# Substitutions in a minibinder against a Nif11-like leader peptide domain protein

A tyrosine, offering both an aromatic face and a hydroxyl group, stood out in the site on this target, a Nif11-like leader peptide domain protein from Marinilabiliaceae. Nearby lay a helix running from acidic residues through asparagines to a hydrophobic end. Every structure and outcome described here was computed, and none was measured in an assay.

Target sequence: MSIQNAKKFIELVKDNTAFRKEMYKVNGLEGLNKFLREKELTFSEDEFEEAYSLMMFKCQLAEEHDELENTVNLIKLVVV

Starting binder: NPGLSKAELRRLLVKAKLAGMFPRFSKLLRNYMRAAKKAAPKSKRARRIVKVLKRAMKEFPEIKKLAKKDPEKAFKKLKALARRVFQKGDD

Here is the predicted structure of the unmutated complex.
Amino acid sequence: MSIQNAKKFIELVKDNTAFRKEMYKVNGLEGLNKFLREKELTFSEDEFEEAYSLMMFKCQLAEEHDELENTVNLIKLVVV
Amino acid sequence: NPGLSKAELRRLLVKAKLAGMFPRFSKLLRNYMRAAKKAAPKSKRARRIVKVLKRAMKEFPEIKKLAKKDPEKAFKKLKALARRVFQKGDD
């Protein structure tokens, strides 16, 4: 578990289409947690939110901010 | 709350989930549509994505209306619609 794992997960969902396709086939939070354990990318909810905050702070362009926000919204829509 | 049944608690939880999902999905659809329309003059794939998004934009309000009467069915329909949009966007 780590903030680094949460950051890597967000980056993979954003930038890796094959990884993203696997991710949104999971069923809710339990399915996501199983998927993350299999990939050795586990993190807590607090670590996810911290990673998201740090990544948002580093965005320099409006397109970067929008893309990151869409990535996190996609993740949150999958896990509900 | 000691006055709520298990079924009532589940329904309230689903309504809360929908309340969070509706603005997230709305914003995601708007952002995807903006990007797809910008690319559409030069991309057949982007034109297909615009069609998918237009269909989703028609279906989404009906899901929001359904949520008032049957939140569990609306939740299932919204999850399915979102997954379809994600998959077609990546095709």

The 91-residue binder laid its first helix along target D66 to V80, while its third helix reached from target V80 to Y24. Each candidate was made from, and compared with, the best design so far, the incumbent.

## N31Q

Binder N31, in the first helix, rested against target N70 and hydrogen-bonded to it. Swapping in glutamine left a far weaker predicted binder, and N31 stayed. No reliable bound arrangement emerged. Since the amide was preserved, the extra methylene probably made the side chain too long for this spot.

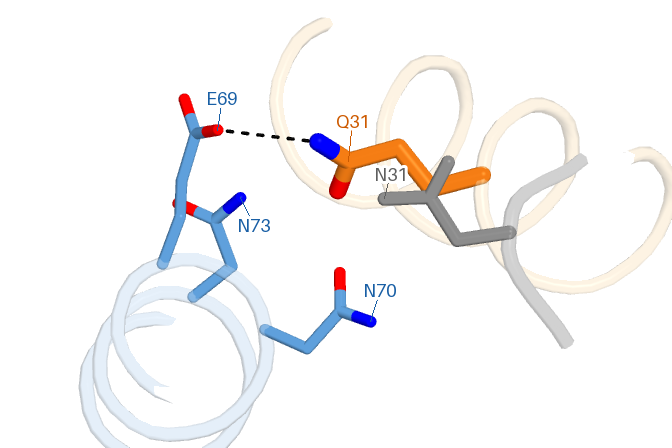
N31Q near target E69, N70 and N73, with the old side chain gray, the new one orange and target residues blue. Here and below, any dashes link polar atoms that lie close in one sampled model; the description keeps to bonds found in a majority of the models.

## F25Y, R34T and R83T

Binder F25 touched target L77, R34 formed a salt bridge with target D66, and R83, in the third helix, hydrogen-bonded to the target backbone at Y24 and V26. The computed verdict was greatly reduced binding, and the candidate was dropped. It could not be placed with confidence. A hydroxyl beside leucine or the short reach of either threonine could have been responsible.

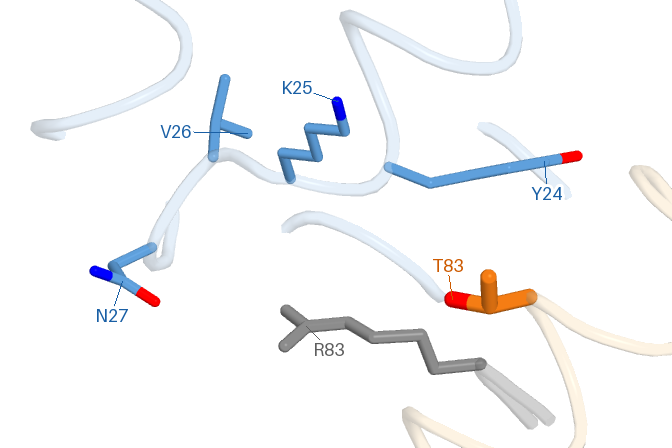
R83T beside target Y24, K25, V26 and N27.

## R24K and F25L

Binder R24 lay across target N73, K76 and L77, despite sharing the lysine's charge, and F25 also met L77. With both replaced, predicted affinity fell steeply, so the incumbent stood. The complex was too uncertain to interpret, though both substitutions removed flat groups that may have fitted well around target L77.

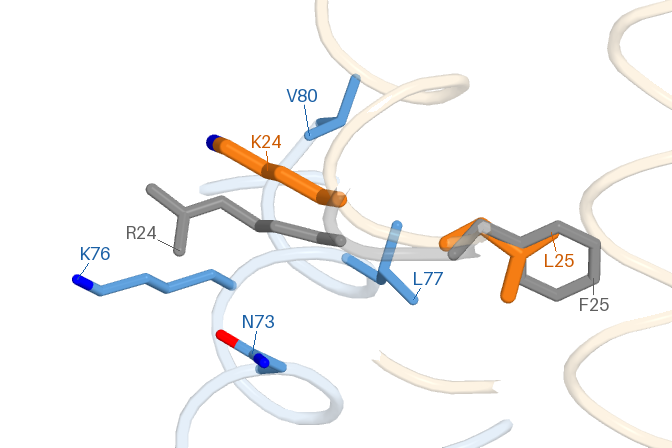
R24K and F25L with target N73, K76, L77 and V80.

## N31S and A82V

Binder N31 hydrogen-bonded to target N70, whereas A82, in the third helix, had no persistent partner. Under this pair, predicted binding was better, and both were carried forward.

S31 kept the bond to target N70 with a shorter side chain, and V82 reached target L77. Binder F86 lost its contact with L77, while Q87 gained a backbone hydrogen bond with target Y24. A compact polar group and added hydrophobic bulk were both plausible benefits, but their effects could not be separated.

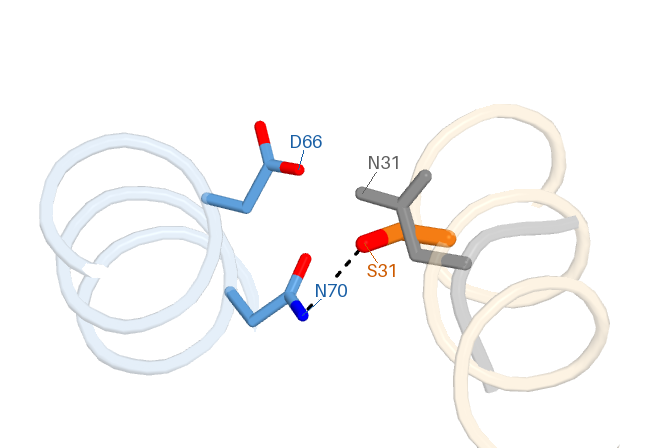
N31S with target D66 and N70.

## R24Q, S31A and R83K

Binder R24 now hydrogen-bonded to target N73, S31 to N70, and R83 to the backbone of Y24 and V26. The candidate was predicted to associate far less readily than the incumbent and was discarded. No trustworthy complex was obtained. Losing the serine hydroxyl and both guanidinium groups may have loosened both contacting helices at once.

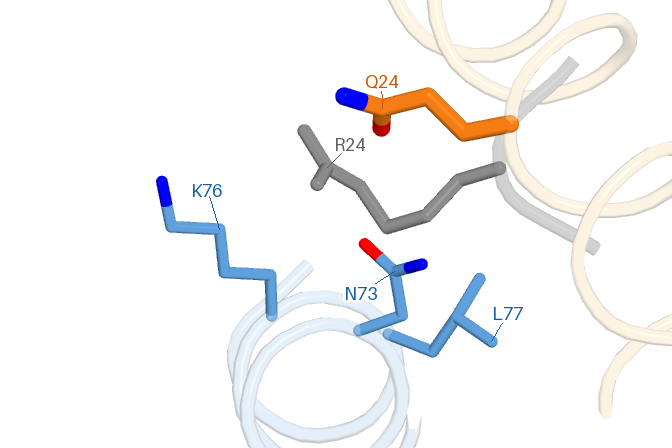
R24Q, overlaid on the earlier design's pose, with target N73, K76 and L77.

## R34P, V82D and Q87F

Binder R34 paired with target D66, V82 touched L77, and Q87 lay against Y24. These substitutions left a much weaker binder in the prediction, and none was kept. The binding geometry was unresolved. Proline within a helix and a carboxylate against leucine were the likeliest liabilities, although the phenylalanine could not be cleared.

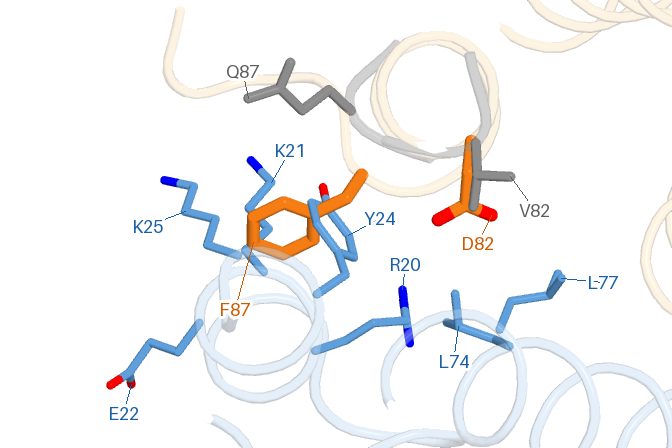
Q87F and V82D, overlaid on the earlier design's pose, near target K21, Y24, K25, L74 and L77.

## G20E, L78V and G89L

Binder G20, in the first helix, and binder L78 and G89, in the third, made no lasting contact with the target. The verdict was improved predicted binding, and this candidate became the incumbent.

Of the new residues, only E20 touched the target, at V80. Binder L28 gained contact with target N70, and K27 stopped leaning on target E69 but kept its salt bridge. Replacing glycines may also have steadied the helices, though no substitution could be credited alone.

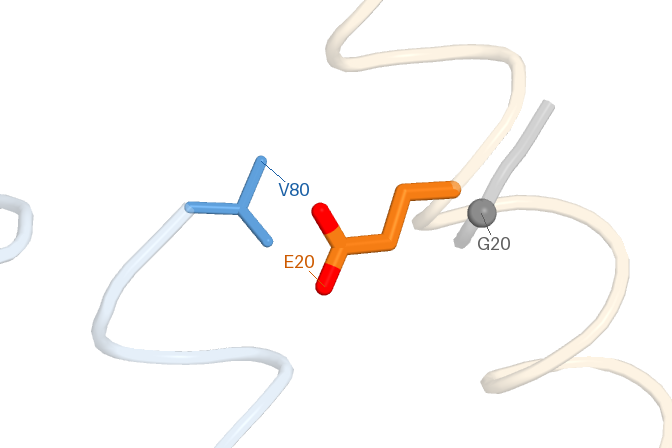
G20E beside target V80.

## E20L, K38M and D90E

Binder E20 touched target V80, and K38 paired with target E63. Binder D90 sat against target T17 and K21, with a salt bridge to R20 and a hydrogen bond to Y24. With these changes, computed affinity dropped sharply, and the incumbent remained.

Neither L20 nor M38 held a contact. E90 still bonded to target R20 and Y24 but left T17, and binder Q87 lost its backbone bond. The missing E63 salt bridge or the longer acid could have contributed.

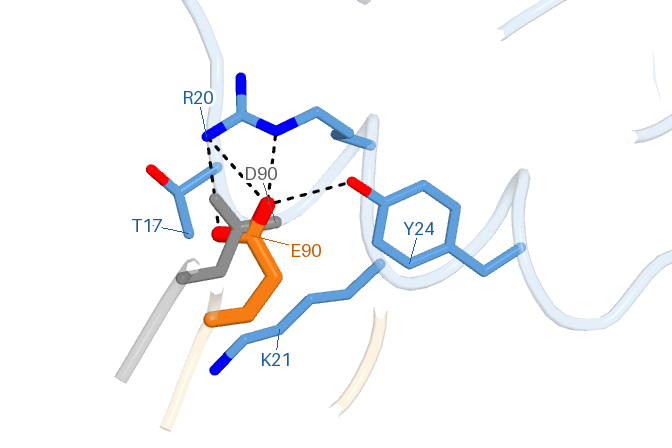
D90E among target T17, R20, K21 and Y24.

## R83H and D90K

Binder R83 bonded to the target backbone from Y24 to V26, and D90 paired with target R20. Under these substitutions, modelled binding was far worse, and both were rejected. There was no dependable pose, but lysine would probably be repelled by target R20 and K21, and histidine lacks arginine's reach.

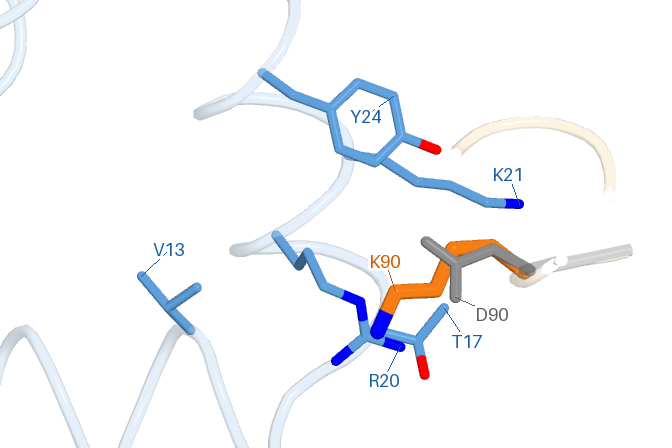
D90K, overlaid on the earlier design's pose, with target V13, T17, R20, K21 and Y24.

## L28R

Binder L28 nestled among target N70, N73 and L74. The arginine variant was predicted to associate much less readily, so leucine stayed. It found no convincing placement, which suggested that a long, charged side chain could not be accommodated where the helices met closely.

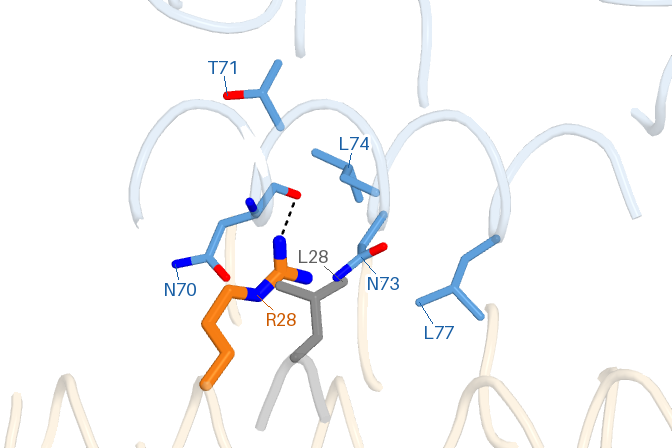
L28R with target N70, T71, N73, L74 and L77.

## R24V, R83I and D90H

Binder R24 hydrogen-bonded to target N73, R83 to the backbone around K25, and D90 to Y24 while pairing with R20. Swapping in all three gave a far weaker predicted binder, which was set aside.

V24 retained some packing without the hydrogen bond, and I83 only grazed target Y24. H90 hydrogen-bonded to target R20 and Y24 but made no salt bridge. Binder F86 and Q87 also lost their backbone bonds with Y24, so the cost probably reflected a broadly eroded polar network.

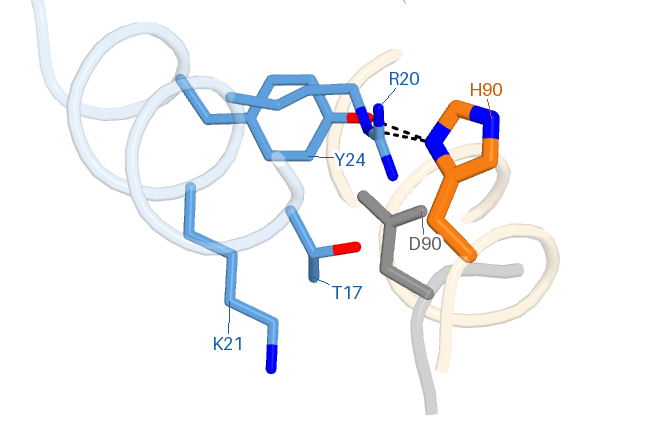
D90H with target T17, R20, K21 and Y24.

## R24G and K27N

Binder R24 spanned target N73, K76 and L77, and K27 paired with target E69. The predicted verdict was severely reduced binding, and the incumbent held. G24 scarcely reached target L77, and binder N27 had no stable partner. Glycine removed a broad packing surface and may also have destabilized the helix.

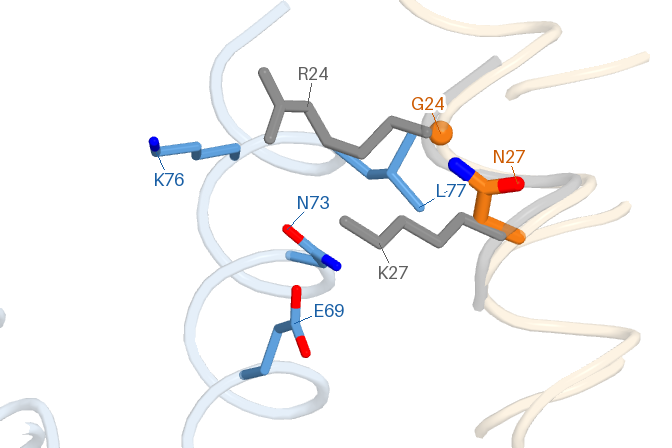
R24G and K27N opposite target E69, N73, K76 and L77.

## Y32M

Binder Y32, in the first helix, leaned on target N70. With methionine there, predicted affinity climbed, and the substitution was adopted. M32 only brushed N70, and binder L28 lost contact with target L74, so the contacts did not explain the gain. A slimmer, flexible side chain may simply have been easier to accommodate.

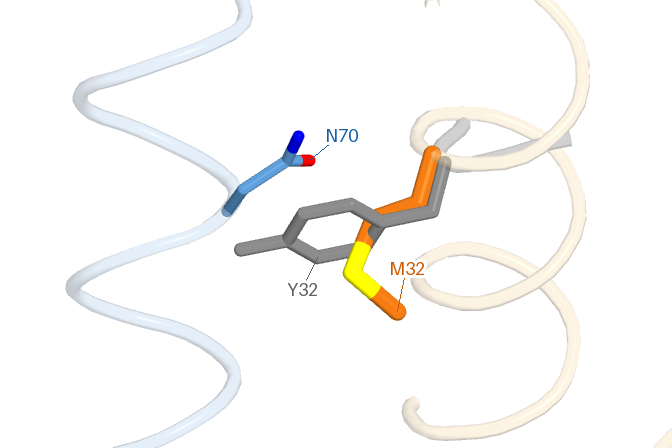
Y32M beside target N70.

## K79P

Binder K79, in the third helix, hydrogen-bonded to the backbone of target V78 and V80. Under K79P, predicted binding was essentially unaffected, and lysine was retained. P79 rested on target V80, while binder V82 gained packing against target V78 and R83 bonded to its backbone. These contacts may have offset the lost bonds, or those bonds may have been worth little.

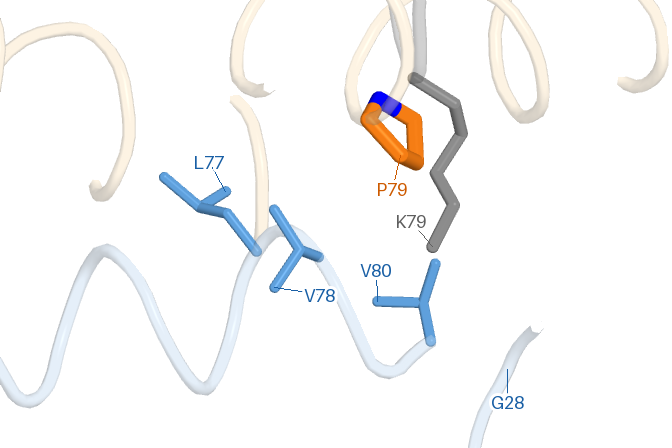
K79P with target G28, L77, V78 and V80.

## E20F and R83Q

Binder E20 touched target V80, while R83 bonded to the backbone of target Y24 and lay along K25. This candidate was expected to associate far less readily and went no further.

F20 met target K76 and V80, but binder R24 lost its hydrogen bond to N73 and its packing against K76 and L77. Q83 hardly reached target Y24 and K25. The ring may have displaced R24, the glutamine may have been too short, or both.

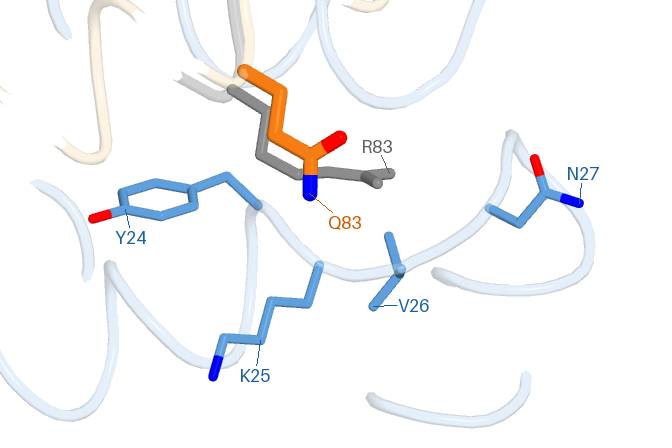
R83Q near target Y24, K25, V26 and N27.

## K27M

Binder K27 formed a salt bridge with target E69. Swapping in methionine left an about equally good predicted binder, and the incumbent was kept. M27 made no regular contact, so the salt bridge appeared dispensable. By inference, R24G was the likelier cause of the earlier loss when combined with K27N.

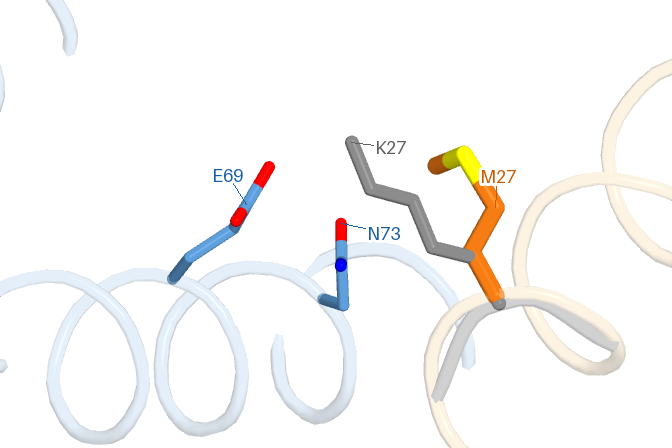
K27M with target E69 and N73.

## R34Q and D90F

Binder R34 by now had no consistent partner, whereas D90 engaged target T17, R20, K21 and Y24. The computed verdict was much reduced binding, and neither substitution was taken.

Q34 stayed free of the target. F90 lay against target R20, Y24 and L74 without the aspartate's polar bonds, and binder K38 lost its salt bridge with target E63. The added hydrophobic contact apparently could not make up for these losses.

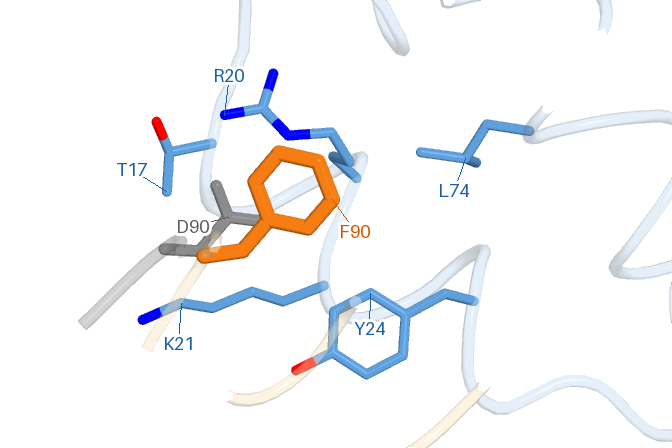
D90F among target T17, R20, K21, Y24 and L74.

## K79E

Binder K79 still bonded to the backbone of target V78 and V80. With glutamate there, predicted affinity plunged, and lysine stayed. E79 held no contact, and binder F75 came away from target V80. Binder R83 lost its packing against target K25, and Q87 its backbone bond with Y24.

Because proline had been tolerated, losing lysine was an insufficient explanation. More likely, the acid was repelled by backbone oxygens at the end of the modelled target chain.

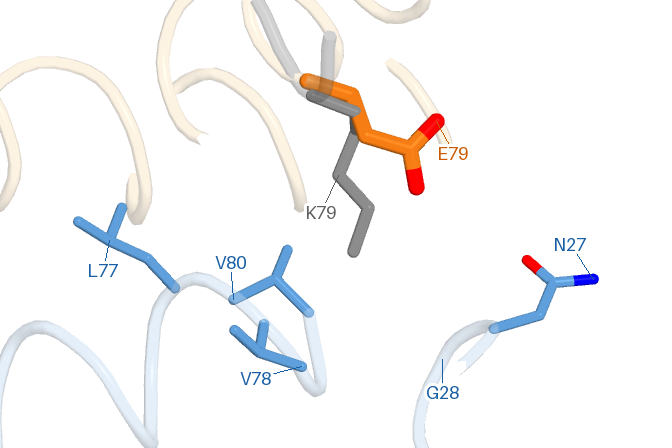
K79E with target N27, G28, L77, V78 and V80.

## The resulting design

The best design was the Y32M candidate, carrying G20E, N31S, Y32M, L78V, A82V and G89L. It was predicted to bind far better than the start, with a confidently modelled interface.

Final binder: NPGLSKAELRRLLVKAKLAEMFPRFSKLLRSMMRAAKKAAPKSKRARRIVKVLKRAMKEFPEIKKLAKKDPEKAFKKVKALVRRVFQKLDD

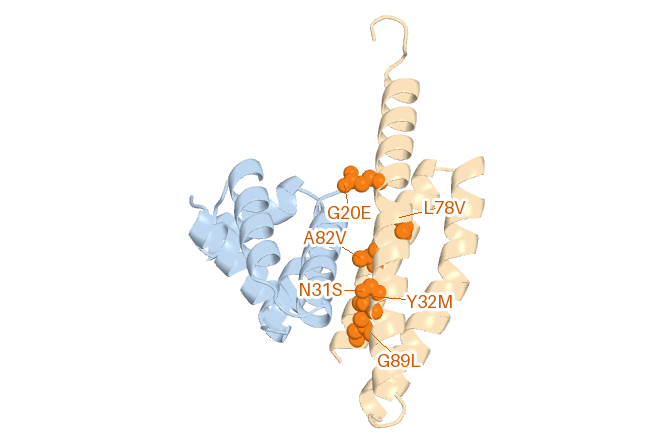
The whole final complex, with the target pale blue, the binder pale orange and side chains that differ from the start as orange spheres.

## What this target wants from a binder

Around target Y24, the predictions favored packing from binder F86 and Q87, an arginine at 83 reaching the target backbone, and an aspartate at 90 pairing with target R20. Every candidate that replaced R83 or D90 fared far worse, although each carried other substitutions too.

Over target L77 and V80, they favored a hydrophobic cover of binder M21, F25, F75 and V82, flanked by E20 and the long side chain of R24. Near target N70, they preferred leucine at binder position 28, a short hydrogen-bonding residue at 31, and methionine over tyrosine at 32. Binder K38 paired with target E63, though its value was never isolated, while the charge on K27 seemed optional.

The clearest things to avoid in the binder, each predicted to be very costly alone, were arginine at 28, the longer amide at 31 and an acid at 79.